# Side chains at a minibinder interface

The target was a pyridoxamine 5'-phosphate oxidase family protein from a Chloroflexota bacterium.

Target sequence: MTRSLGNQLPEALQKLLDGSDLAQRVGLTFLLLTTDENGWPQVAMLSVGELVATEPRAVRAGLWLHSGTTKNLTRDGRATLVLIANGNGYYVRTMARRGADLDLGPEGRLAYFTLEVEDVQEDSTDYATLTSGVTFSLKQPEQVVPRWRRTVQALLAAAA

Starting binder sequence: MTENEKKQAALAKEMGDLLQTALDKGEPYETLMGIKKYFFEKMDPESYDLALDEFYSKNYFQQ

Predicted structure:
């Protein structure tokens, strides 16, 4: 059964996306669903290295400058974040607004979006228990987590 | 193609090759960053951003 929690992220999701504990949060996966130019849903696998919530009504995203997802969001701002956590499915319907690109110097430029929360749906049932969503591990976290930290720092400092 | 465009294409290929080799060998983050800094100072900003984006898109989760 799904129910609407309104247009604010539940506190648990805000904490997961607060920009802290990046190494410990490796494997936490957020699926971002966007609409491609032909109207098909497209999926990106995002992590705490690409997403920060600084307030209950928005998620800040730093994406590859020329990715398909960046093109989709620039054309059509409708996007849904999907996370399975704490026995629940969370389906966060958002409208994306593109800000100024993030400039990380030699780390590159990223497309910056504010994903403005329009509706949060929580999904669970008494008959079954959600045990996990998509997860991953990093072969060489030392090559990745420092880059995630720079992105998150830029997202925290970005203008709304 | 102009001479600058040829120069930028050659730099982009060299950067991509060096970054790929370092990544494949499991070199530490600082080695990858050193390569990025070297080409960041030598390339036009747009050419650098495109080359770096291609490296990221090839080697990390697609977005």

All structures here were computed, and every judgment of binding rests on those predictions rather than on measurement.

## Around the target's Pro106 and Glu107

The first step made the substitution L52I in the binder's third helix, where Leu52 had rested against the target's Glu107. The variant was predicted to bind more strongly, and it became the template, the design on which further substitutions were made. Ile52 only grazed the target's Pro106, Glu107 and Gly108, but the binder's Tyr56 now packed against Glu107. Isoleucine branches closer to the backbone than leucine, and the altered shape may have let this neighbor settle.

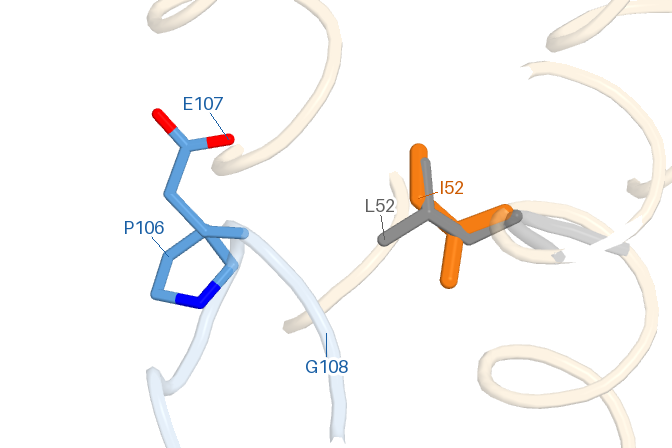
Close-up of L52I near the target's Pro106, Glu107 and Gly108, with the old side chain gray, the new one orange and target residues blue. These views use one predicted model apiece and draw its polar contacts as dashes; the text goes by what most predictions agree on, which may be fewer bonds.

Next came Y48S, one turn earlier in that helix. Tyr48 had leaned on the target's Pro106 and hydrogen-bonded to its backbone. Modelled engagement with the target was preserved, and the template stayed as it was. Ser48 made no lasting contact, while the binder's Lys36 and Ile52 gained packing on Glu107 and Gly108, respectively. The tyrosine's contacts were apparently dispensable or compensated.

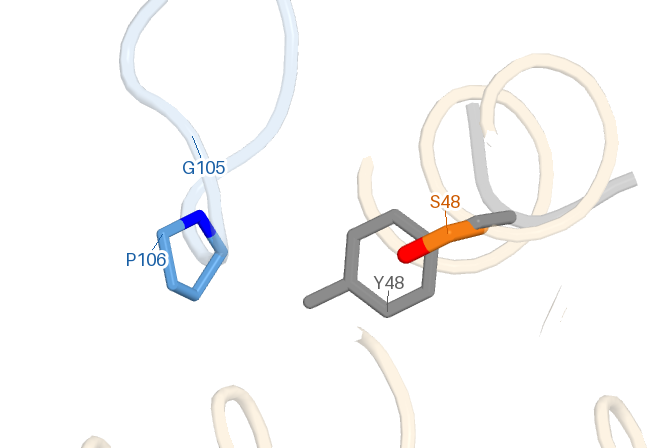
Y48S beside the target's Gly105 and Pro106.

In the binder's second helix, F40E replaced a ring that lay on the target's Gly105 and Pro106. The swap was expected to leave an equally good binder and was not carried forward. Glu40 touched the same two residues, so the carbon stem of glutamate may have supplied all the contact this position needed.

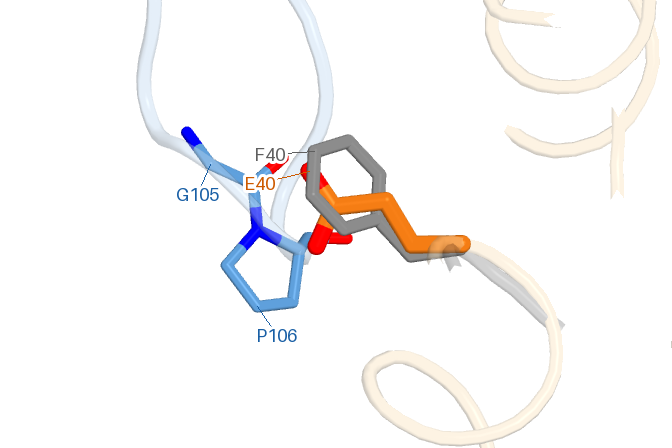
F40E with the target's Gly105 and Pro106.

## The target's Trp64 to His66 loop and its surroundings

The fourth step combined L50Y/Y60Q. Leu50, in the third helix, had touched the target's His66, and Tyr60, in the binder's tail, had touched Trp64. The predicted interface was worse than the template's, and the pair was dropped. Both new residues kept those partners, but farther away the binder's Tyr29, Met33 and Asp49 lost packing on the target's Arg147, Arg150 and Arg109, respectively. The binder may have shifted, though neither substitution could be blamed individually.

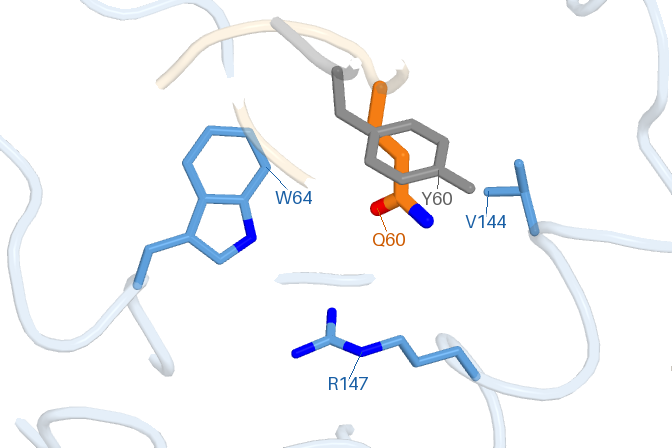
Y60Q with the target's Trp64, Val144 and Arg147.

D53E lengthened an acidic side chain in the third helix by one carbon. Asp53 had touched the target's His66 and hydrogen-bonded to the backbone of Leu65. The variant was computed to bind more strongly and became the template. Glu53 packed along Trp64, Leu65 and His66, and formed hydrogen bonds with the backbone of the latter two and with the histidine side chain. The extra reach probably placed the carboxylate, a good hydrogen-bond acceptor, among more of the loop's donors.

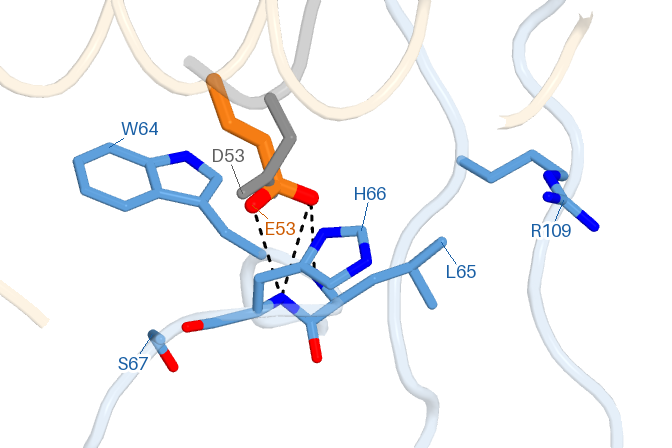
D53E with the target's Trp64, Leu65, His66, Ser67 and Arg109.

In the tail, F61L changed a residue that sat on the target's Met45 and Phe136. Predicted engagement was unchanged, so phenylalanine stayed in the template. Leu61 covered the same two residues, suggesting that this hydrophobic patch accepted an aliphatic partner as readily as an aromatic one.

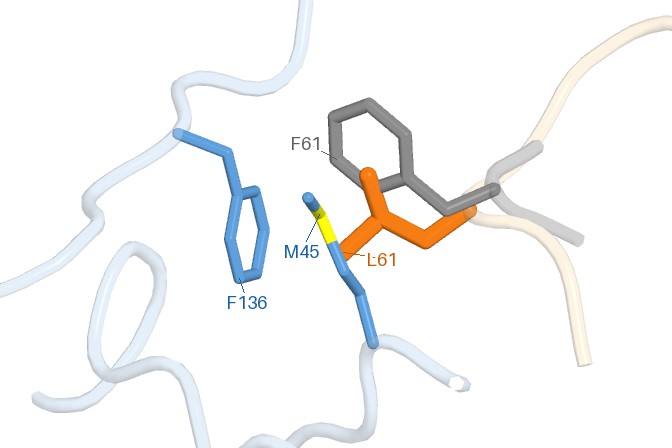
F61L against the target's Met45 and Phe136.

The seventh step introduced D49E/S57R in the third helix. Asp49 had packed on the target's Leu65 and Arg109 and formed a salt bridge with the arginine, while Ser57 had touched Trp64. The swap left a binder of about equal predicted strength and was set aside. Glu49 kept the packing but traded the salt bridge for a hydrogen bond to the Arg109 backbone, and Arg57 hardly reached Trp64. The salt bridge seemed replaceable, although the two substitutions could have offset each other.

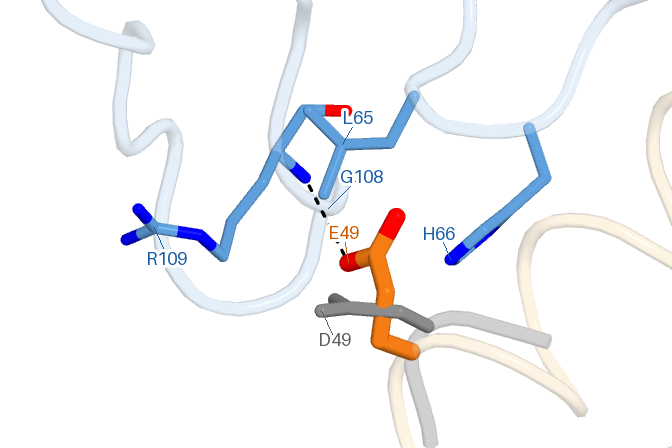
D49E with the target's Leu65, His66, Gly108 and Arg109.

## From the target's Gln143 to Arg109

L32Y altered a second-helix leucine that rested on the target's helical residue Gln143. The modelled interface fell below the template's, and the substitution was discarded. Tyr32 kept the contact and even added a hydrogen bond to Gln143, but the binder's Leu23 lost its packing on that residue. The larger ring may have crowded its neighbor, and a new hydrogen bond need not pay for disturbed packing.

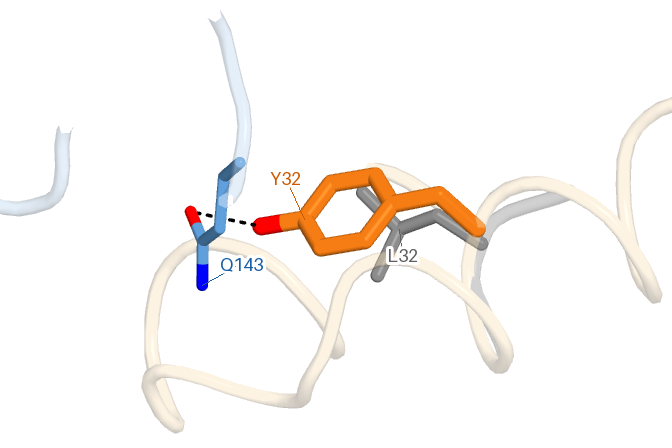
L32Y next to the target's Gln143.

E53S shortened the binder's glutamate that lay along the target's Trp64, Leu65 and His66 and hydrogen-bonded to that loop. The variant was predicted to bind less strongly, so Glu53 remained. Ser53 only brushed His66 and made none of those hydrogen bonds. Together with the aspartate result, this suggested that the position needed enough length to deliver its polar group to the loop.

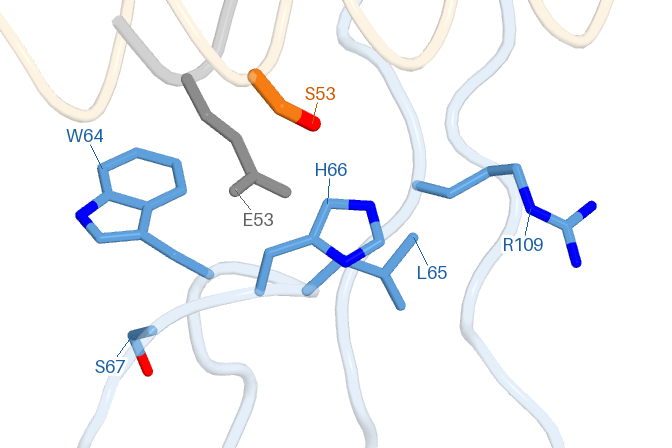
E53S with the target's Trp64, Leu65, His66, Ser67 and Arg109.

The tenth step paired D49Q/F61P. Asp49 had contacted the target's Leu65 and held its salt bridge to Arg109, and Phe61 had covered Met45 and Phe136. With both changes, predicted engagement was enhanced, and this design became the template. Gln49 packed on Leu65 and Arg109 and hydrogen-bonded to the arginine's backbone, Pro61 stayed on the hydrophobic patch, and the binder's Tyr60 gained contact with the target's Leu138. Proline restricts the backbone and may have steadied the tail, while glutamine offered hydrogen bonding without a charge. Neither was tried alone, so the credit belonged to the pair.

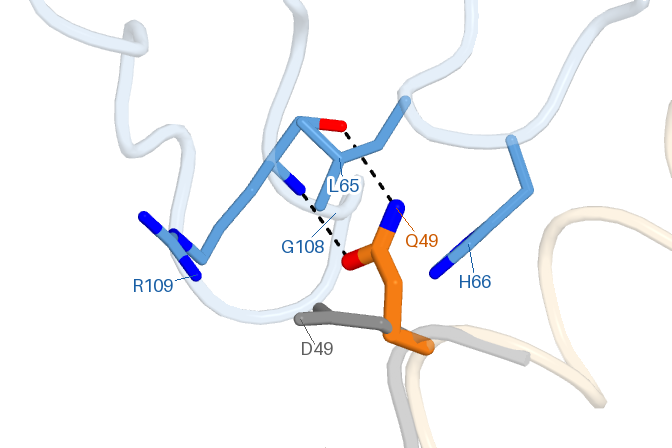
D49Q with the target's Leu65, His66, Gly108 and Arg109.

## The binder's third helix and tail

E46Q removed the charge from the binder's Glu46, which had hydrogen-bonded to the target's His66 from the early part of the third helix. The result was expected to be an equally good binder, and the template was kept. Gln46 had no persistent contact with the target. The lost bond probably contributed little, as is common where water competes for the same groups.

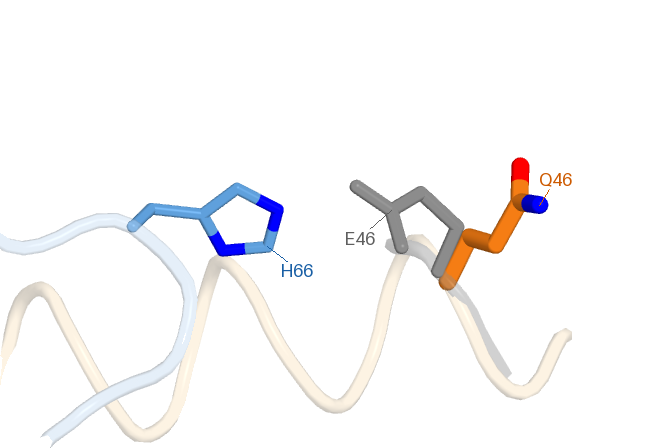
E46Q near the target's His66.

Y48V returned to the binder's tyrosine that packed on the target's Pro106 and bonded to its backbone. The computed interface was on a par with the template's, and valine was not adopted. Like serine before it, Val48 did not stay in touch with the target. Two small residues of different polarity had now been tolerated, strengthening the inference that the ring was optional.

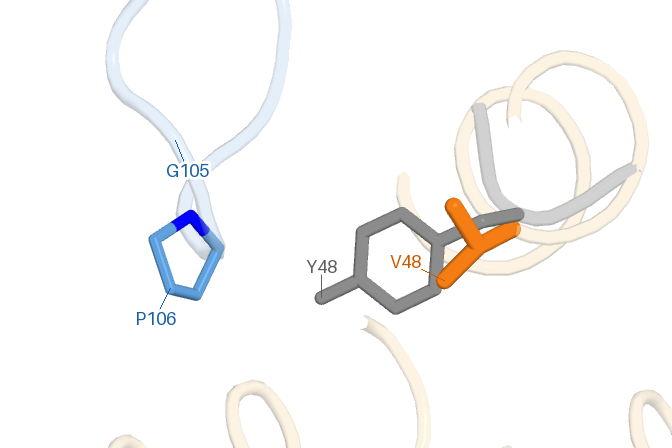
Y48V beside the target's Gly105 and Pro106.

E46A cut the binder's Glu46, with its hydrogen bond to the target's His66, back to a methyl group. The variant was predicted to bind about as strongly, and the template again stood. Ala46 made no stable contact, which agreed with the glutamine result: the interface did not appear to depend on this bond.

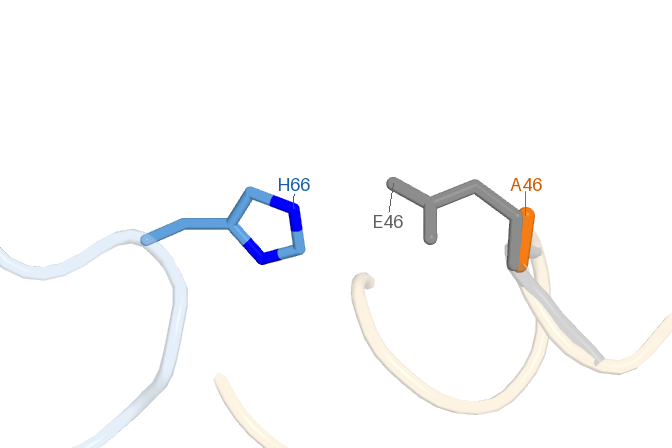
E46A near the target's His66.

The fourteenth step made E46W/Q63E. Besides the Glu46 bond to His66, this involved the binder's last residue, Gln63. It had nestled against the target's Leu46, Leu63 and Trp64, with hydrogen bonds to the Trp64 backbone and to Thr69. Modelled engagement was severely impaired, and the pair was rejected.

Trp46 packed on His66. Glu63 lost the contacts with both leucines and Trp64, and bonded to the target's Ser67 and Thr69 instead. Glutamine's amide can donate a hydrogen bond to a backbone carbonyl, whereas a carboxylate cannot, and charge is costly among hydrophobic residues. Since the binder's position 46 had tolerated two other changes, Q63E was the likelier cause, but the bulky tryptophan was never tested separately.

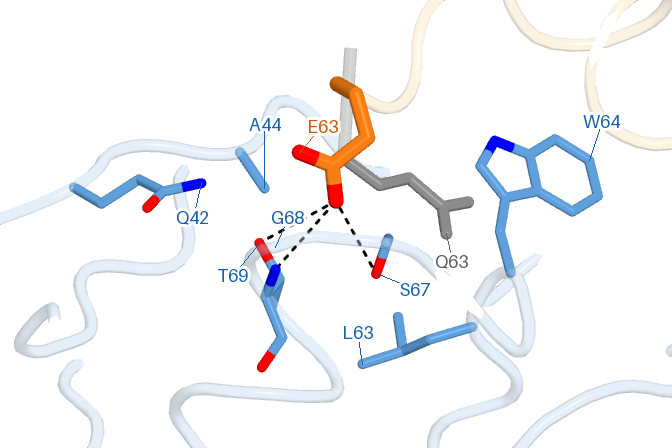
Q63E with the target's Gln42, Ala44, Leu63, Trp64, Ser67, Gly68 and Thr69.

## Facing the target's Gln140 to Arg150

A22E changed an alanine in the binder's first helix that had only skimmed the target's Gln143. The swap left predicted binding about the same and was not retained. Glu22 found no regular partner on the target, and its charge probably faced solvent.

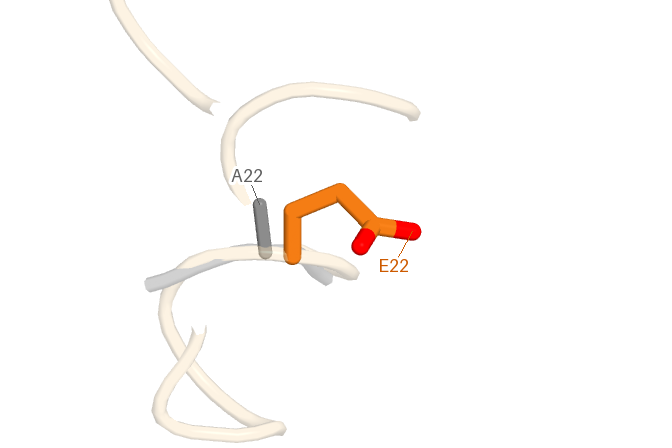
A22E, with no target residue close enough to be drawn.

G26P/Y56R joined a loop substitution with one in the third helix. Gly26 had lightly touched the target's Gln140 and Gln143. Tyr56 had packed on Trp64, Glu107 and Arg147 and hydrogen-bonded to both the side chain and backbone of Glu107. The predicted interface matched the template's, so neither change was kept. Pro26 rested on Gln140. Arg56 still packed on Trp64 and Arg147, kept the backbone bond and formed a salt bridge with Glu107, but brought its positive charge close to Arg147. Attraction and repulsion may have cancelled, with the proline's share unknown.

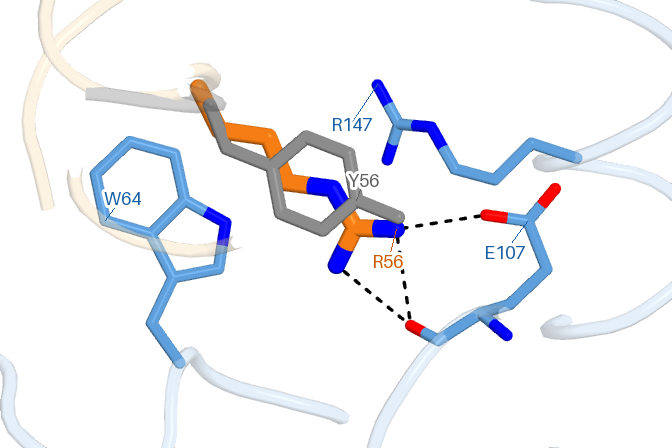
Y56R among the target's Trp64, Glu107 and Arg147.

## The complex as a whole

The best design was the template from the tenth step, carrying D49Q/L52I/D53E/F61P. It was predicted to bind far better than the starting design, and its interface was modelled with confidence.

Final binder sequence: MTENEKKQAALAKEMGDLLQTALDKGEPYETLMGIKKYFFEKMDPESYQLAIEEFYSKNYPQQ

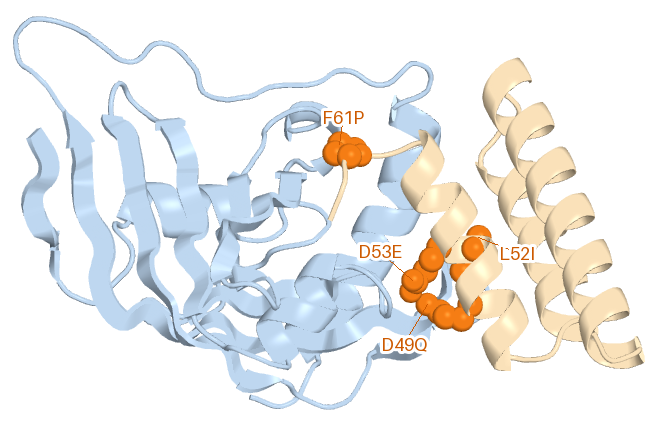
The whole final complex, with the target pale blue, the binder pale orange and the side chains that differ from the start as orange spheres.

The predictions favored a long hydrogen-bond acceptor at binder position 53, where glutamate served the target's Trp64 to His66 loop better than aspartate or serine. They preferred isoleucine to leucine at 52, and leucine to tyrosine at 32, against the target's Gln143. Glutamine at 49, facing the target's Arg109, was favored together with proline at 61, on the hydrophobic Met45 and Phe136. The neutral amide of the binder's Gln63 appeared worth keeping against the target's Leu46, Leu63 and Trp64.

The target's Glu107 was held by hydrogen-bond donors and a positive charge, from the binder's Tyr29, Tyr56 and Lys36. Of these, only position 56 was varied, and it accepted arginine alongside G26P. Binder positions 22, 40, 46 and 48 tolerated the single substitutions tried. The predictions argued against shortening Glu53, putting tyrosine at 32, the L50Y/Y60Q pair and, most strongly, E46W/Q63E, with its acidic side chain at the end of the binder's tail.